The target is the MH2 domain of rat Mothers against decapentaplegic homolog 7 (Smad7).

Target sequence: WCVVAYWEEKTRVGRLYCVQEPSLDIFYDLPQGNGFCLGQLNSDNKSQLVQKVRSKIGCGIQLTREVDGVWVYNRSSYPIFIKSATLDNPDSRTLLVHKVFPGFSIKAFDYEKAYSLQRPNDHEFMQQPWTGFTVQISFVKGWGQCYTRQFISSCPCWLEVIFNSR

Starting minibinder: MSRELPGGVSILVKEQIDGDLIVEIFKNDKLKKSIPVSDPNFVDKLERDAKKLMDNASPKDVAAVRDFAKRLLAADKKFPGRGDKDDQ

Backbone model:
Amino acid sequence: WCVVAYWEEKTRVGRLYCVQEPSLDIFYDLPQGNGFCLGQLNSDNKSQLVQKVRSKIGCGIQLTREVDGVWVYNRSSYPIFIKSATLDNPDSRTLLVHKVFPGFSIKAFDYEKAYSLQRPNDHEFMQQPWTGFTVQISFVKGWGQCYTRQFISSCPCWLEVIFNSR
Amino acid sequence: MSRELPGGVSILVKEQIDGDLIVEIFKNDKLKKSIPVSDPNFVDKLERDAKKLMDNASPKDVAAVRDFAKRLLAADKKFPGRGDKDDQ
């Protein structure tokens, strides 16, 4: 139902993770964890900042698919930052980066809202509701107008979650 | 961060340009209230306004909102401002 890509700044690290389970743990270090372990990926990035943020991923996050959307739970001990087309007022035309503190969740993707954002004609919308939508998640470091980093590709450790039709 | 509550009520937390947080309460996806986390009565106001919008909210639902507000206030104090300042 989605594909997860892990990035360190402008470098994609590891293989794409195809998610088939109803929930997925994405983590650096989680005892008996089952899911996408970022800590086992071979990173050639020698930046002290990137390595510092990698260690802070810790227990990471959990993606959960529900009937009406996808939730992200921040299991780590640091804030995460998320940008998604379904988190903001469709009239604003500006996507905001949302902070999620440890122990909090966010509805990262709303299927009905994504369906509406494609500006449906009566028949076309019913055929392709949310294909090609992506959600961006950065560990520990935010980006955007509030931050020194303006683009997610400047963030030390971040994820791209690509939603498929179901 | 966000939260869904009974009665078509939802809560979304936004970071403003100055780094301060604001909580938005929606009813059926329409914005109804905005409460800054810096408000000295933040917890009481969030509890009150969410309870009013939930239509016959149970004591359990109201307590959950108050707990969310308290947890949010504590987290904001623990992680103040923008997290990328430590890069400098």

Every structure and binding outcome here comes from prediction, and none has been measured.

Trial 1. The predicted binding call for K14R with I17P is no change. Arginine at binder position 14 keeps the lysine's contacts with target L96 and H98 and adds a salt bridge to D88. Proline at loop position 17 only grazes target C146, where isoleucine lay against both Q145 and C146. The effects may cancel, or both may be small. Neither replacement is kept.

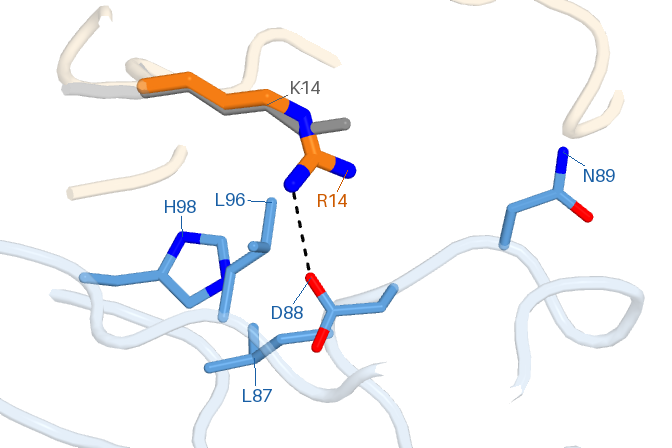
K14R beside target D88, L96 and H98, with the old side chain gray, the new one orange and the target's residues blue. Only one of the repeated predictions is pictured each time, with dashes for its possible hydrogen bonds; only those that persist from model to model count as bonds in the text.

Trial 2. For the M1V variant, modelled binding shows a slight gain over the running best. This residue, in the binder's first strand, keeps its backbone hydrogen bond to target K99 and its contacts with V100 and F104, but no longer reaches F101. Target K99 also trades a salt bridge with binder E15 for a hydrogen bond to the backbone of binder F79. Valine's preference for strands may help, though the contacts offer no clear cause. M1V is carried forward.

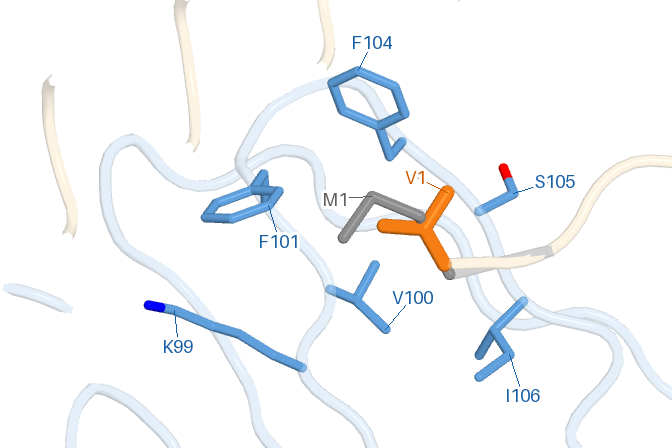
M1V among target K99, V100, F101 and F104.

Trial 3. Under L72E, predicted binding is far worse. The leucine, on the binder's second helix, rests against target F101 and F104. With glutamate there, the binder cannot be placed reliably on the target, so there are no new contacts to read. The likely cause is the cost of burying a negative charge against aromatic rings. L72 stays.

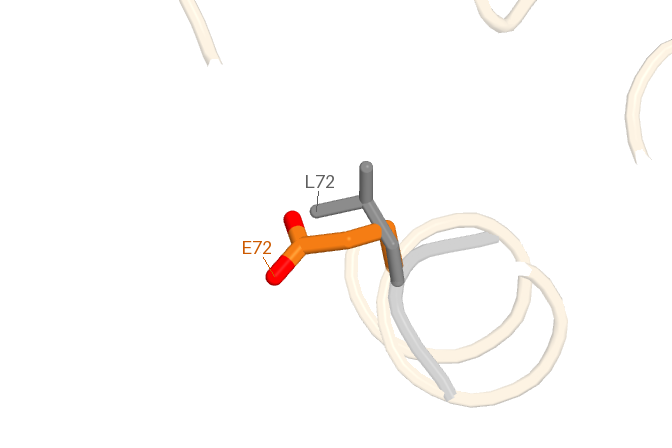
L72E, with the old binder laid onto the new pose.

Trial 4. Introduced into the binder, S2Q leaves the computed affinity about the same. Like serine, glutamine pairs its backbone with target S105, touches I106 and hydrogen-bonds to the backbone of K107. It also reaches target W71, but the added contact brings no evident benefit, and the replacement is dropped.

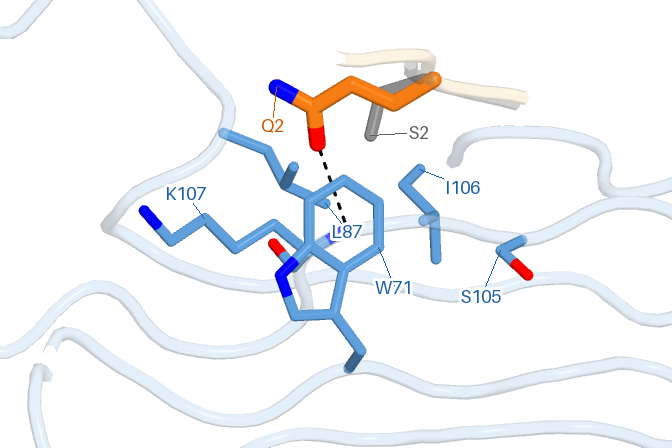
S2Q with target W71, S105, I106 and K107.

Trial 5. For F79D, the computed binding call is no change. The binder's loop phenylalanine lies across target Y78, P79, F101 and P102. Aspartate keeps only F101 from that patch but forms a salt bridge with target K99, while binder E15 and D84 gain salt bridges to target K99 and R149, respectively. Charge pairing plausibly makes up for the lost nonpolar contact. The running best retains F79.

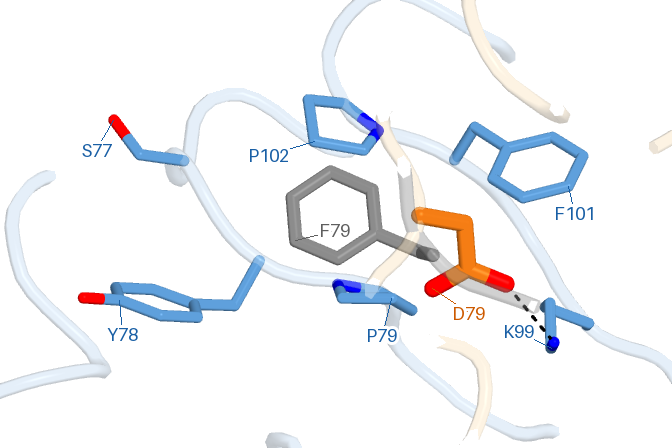
F79D with target Y78, P79, K99, F101 and P102.

Trial 6. The D87K variant shows a gain in predicted binding over the running best. Aspartate in the binder's tail formed salt bridges with target K141 and R149, whereas lysine only brushes K141. The neighbouring residues rearrange: binder D84 lets go of target Y147 and the T148 backbone, binder D86 loses its salt bridge to target K141, and the backbone of binder Q88 bonds to that lysine instead. These contacts do not explain the gain. D87K joins M1V in the running best.

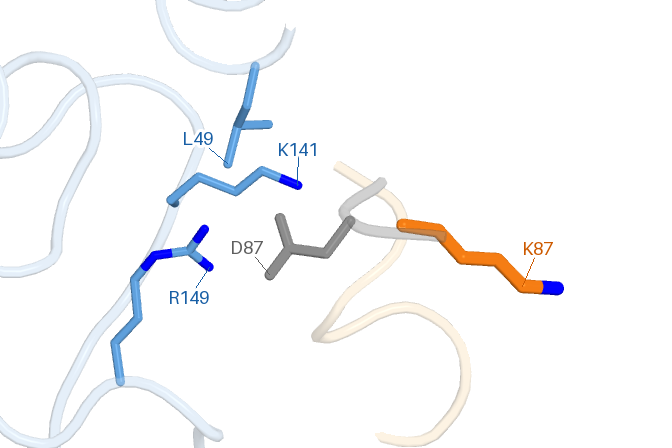
D87K near target L49, K141 and R149.

Trial 7. Under Q88I, modelled binding is essentially unaffected. The binder's terminal residue keeps its backbone hydrogen bond to target K141, adds one to K56, and settles its new side chain against K56, Y78 and V140. A chain end is often mobile, which may be why the extra contacts count for little. The replacement is not kept.

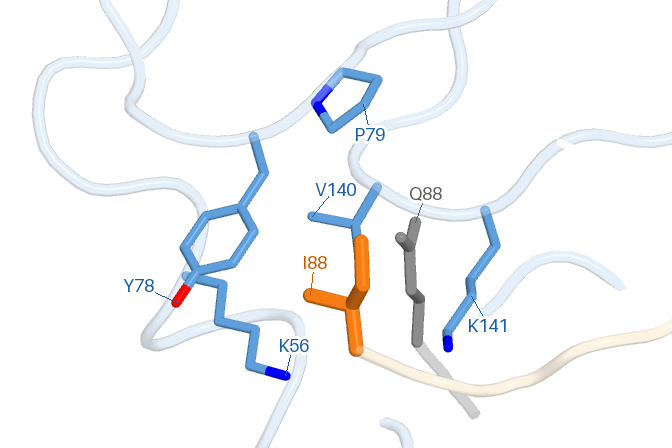
Q88I with target K56, Y78, V140 and K141.

Trial 8. Placed in the binder's first strand, E4M compromises the predicted affinity. Glutamate lies against target W71 and K107 and forms a salt bridge with the lysine, although it also sits near the acidic D68. Methionine retains only the W71 contact. Losing the K107 pairing appears to cost more than relief from the like charge returns, so E4 stays.

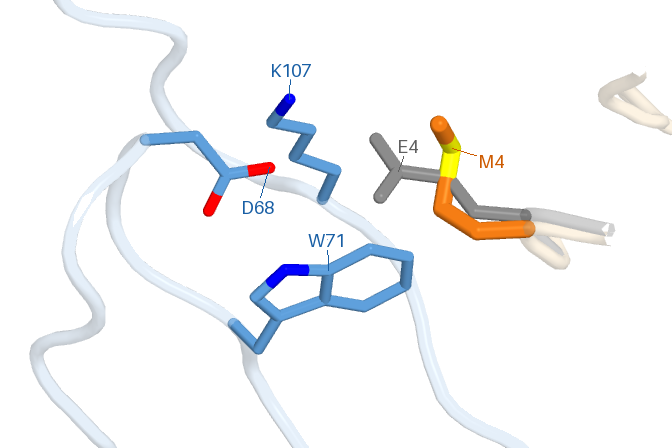
E4M with target D68, W71 and K107.

Trial 9. The modelled binding call for D86Q is no change. In the running best, this tail aspartate makes only glancing contact with target K141 and T148, and glutamine leans on target Y147 instead. One modest contact seems to stand in for another. D86 is retained.

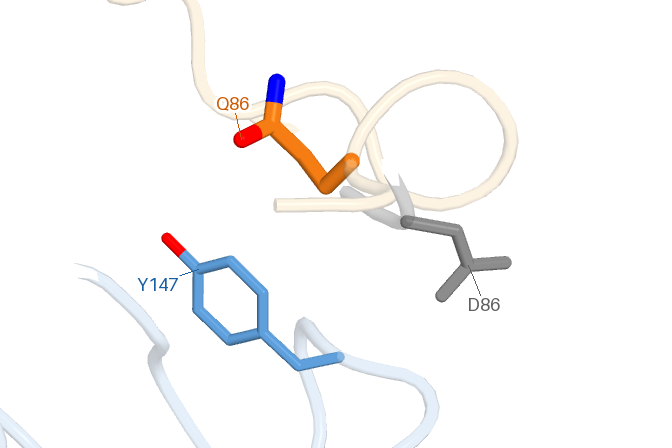
D86Q beside target Y147, with the old binder laid onto the new pose.

Trial 10. For the E4L variant, the computed result is a loss of binding relative to the running best. Leucine, like methionine, touches target W71 but gives up the salt bridge to K107. Binder V1 also shifts, leaving target K99, V100 and F104 for W71 and K107. Together, the two nonpolar replacements suggest that position 4 needs its charge as well as its contact with the tryptophan. E4L is dropped.

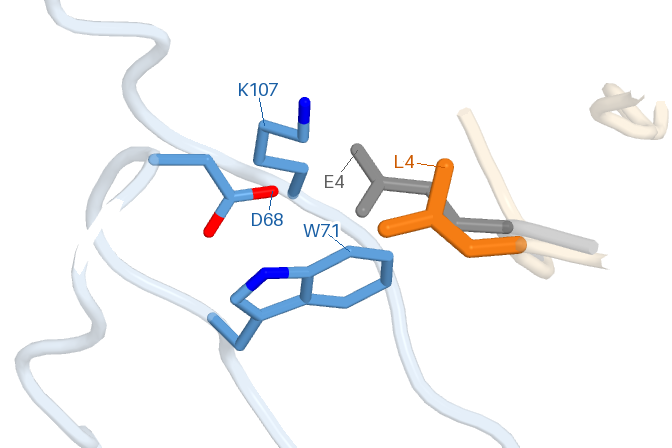
E4L with target D68, W71 and K107.

Trial 11. Under F68W, predicted binding is about the same. Either ring on the binder's second helix meets target F104, and the larger one finds no further partner. Elsewhere, binder R82 gains hydrogen bonds to the backbone of target Q145 and C146, while binder K14 loses target H98. Position 68 seems to accept extra aromatic bulk without profiting from it, and F68 stays.

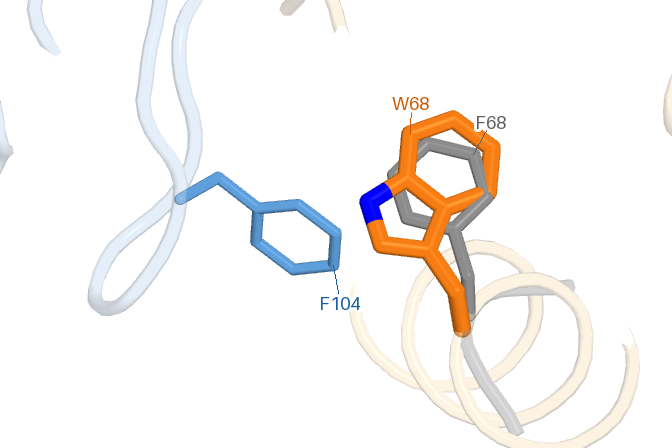
F68W beside target F104.

Trial 12. Introduced into the binder, F79M weakens the expected affinity. Methionine preserves the contacts with target P79, F101 and P102 and the backbone hydrogen bond to K99, but misses Y78. That alone cannot be the whole reason, since aspartate also lost Y78, on an earlier running best, at no net cost. Possibly methionine supplies neither the ring's broad face nor the aspartate's compensating salt bridge. F79 is retained.

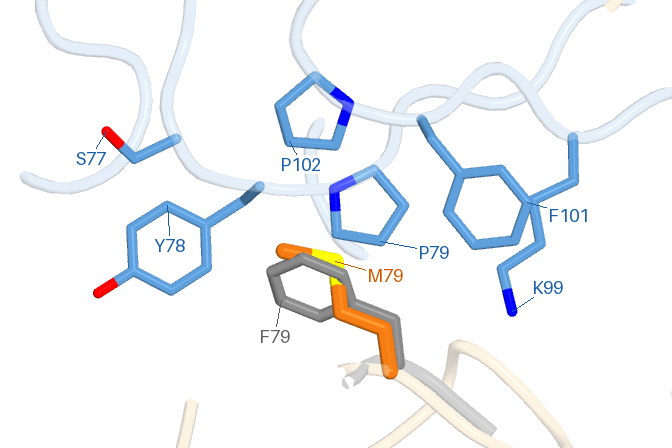
F79M with target Y78, P79, K99, F101 and P102.

Trial 13. The predicted binding call for S2Q, now on a binder carrying D87K, is a loss. Locally, glutamine behaves as in trial 4, keeping target S105, I106 and K107 and adding W71. The differences lie elsewhere: binder L72 loses contact with target F104, and the tail picks up new contacts. The lost helix contact may be responsible, and a replacement that is neutral in one background evidently need not be in another. S2 stays.

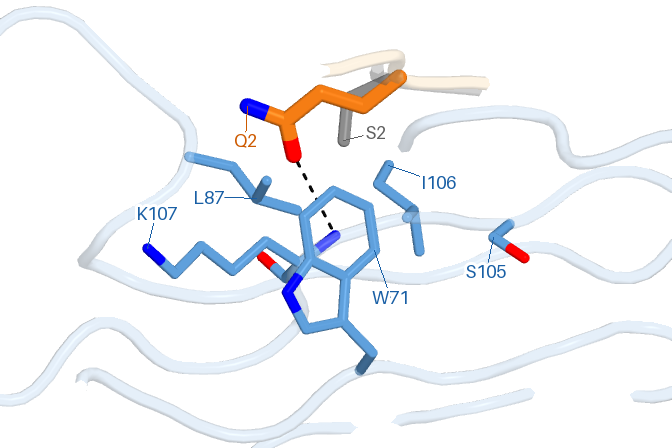
S2Q with target W71, L87, S105, I106 and K107.

Trial 14. For the variant combining V1M and D29G, modelled binding shows a gain over the running best. The restored methionine reaches target F101 again while holding K99, V100 and F104. Glycine at binder loop position 29 gives up a salt bridge to target K113 and has no stable contact of its own. Binder D76 now meets target F101, and binder D86 gains a salt bridge to target K141 and contact with Y147. Valine was slightly favored earlier, so the glycine or the changed background may matter, but neither replacement is tested alone here. Both are carried forward.

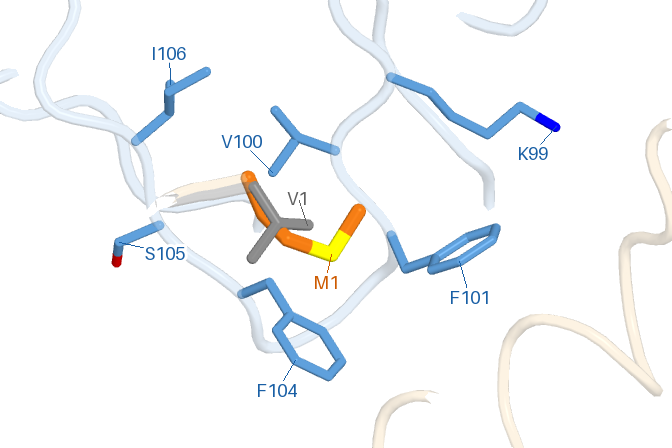
V1M among target K99, V100, F101 and F104.

Trial 15. Under K87I, computed binding is worse. In the current running best, the lysine lies along target C146 and Y147 and hydrogen-bonds to the tyrosine. Isoleucine moves to target Y78, P79 and V140, and neighbouring binder D86 loses its backbone hydrogen bonds with target T148. The nonpolar side chain may draw the tail out of a more favorable arrangement. K87 stays.

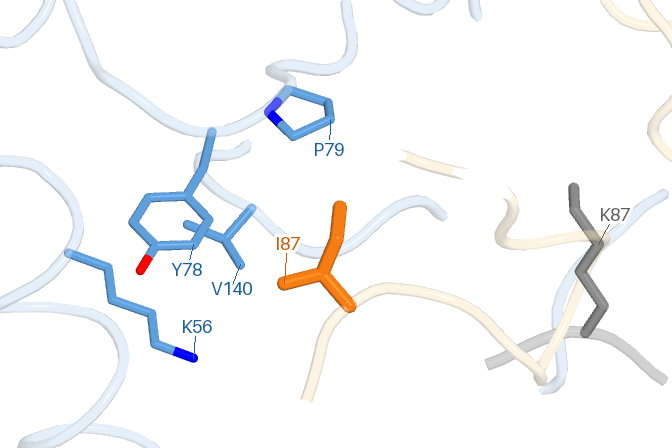
K87I with target K56, Y78, P79 and V140, the old binder laid onto the new pose.

Trial 16. Introduced together, L12Y and D86E severely compromise the predicted affinity. Leucine on the binder's second strand rested on target H98, whereas tyrosine only skims target L87 and K113. Aspartate 86 had salt bridges to target K141 and R149, backbone bonds to T148 and contact with Y147, and glutamate holds none of them steadily. Binder L72 and D76 also lose target F104 and F101, respectively. Either larger side chain could be upsetting the fit, and their effects cannot be separated. Neither is kept.

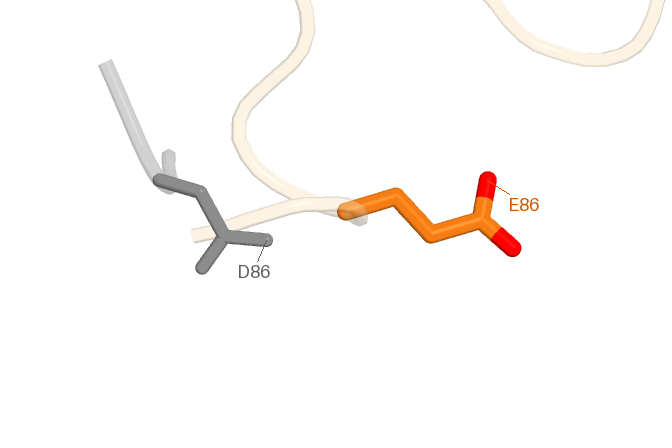
D86E, with the old binder laid onto the new pose.

The overall best is the design from trial 14. With position 1 back to methionine, it differs from the start only by D29G and D87K, yet it is predicted to bind far better, with a confidently modelled interface.

Final sequence: MSRELPGGVSILVKEQIDGDLIVEIFKNGKLKKSIPVSDPNFVDKLERDAKKLMDNASPKDVAAVRDFAKRLLAADKKFPGRGDKDKQ

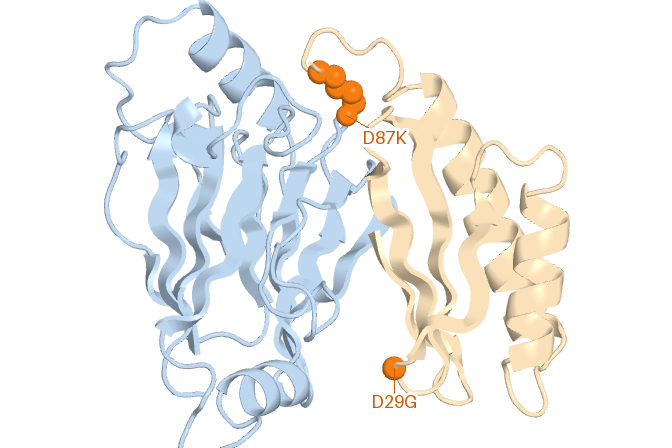
The final complex, with the target pale blue, the binder pale orange and the side chains that differ from the start as orange spheres.

The predictions favor a binder that covers target F101 and F104 with nonpolar side chains, here M1, L21, F68, L72, A75 and F79. Glutamate at binder position 72 is the clearest single replacement to avoid. Position 68 accepts phenylalanine or tryptophan. Position 79 does better with phenylalanine than with methionine, though it tolerates an aspartate that pairs with target K99.

Along the binder's first strand, the models favor backbone pairing with target K99 and S105, with methionine or valine at position 1 and serine as the safer choice at position 2. At position 4 they prefer glutamate, paired with target K107, to methionine or leucine.

In the tail, they favor D86 against target K141, T148 and R149, followed by lysine rather than aspartate or isoleucine at position 87. Binder L12, on target H98, is best kept along with D86, since enlarging both is predicted to be very costly. Glycine at binder position 29 is supported only in combination with M1. Extra contacts alone, such as those from S2Q or Q88I, bring no predicted gain.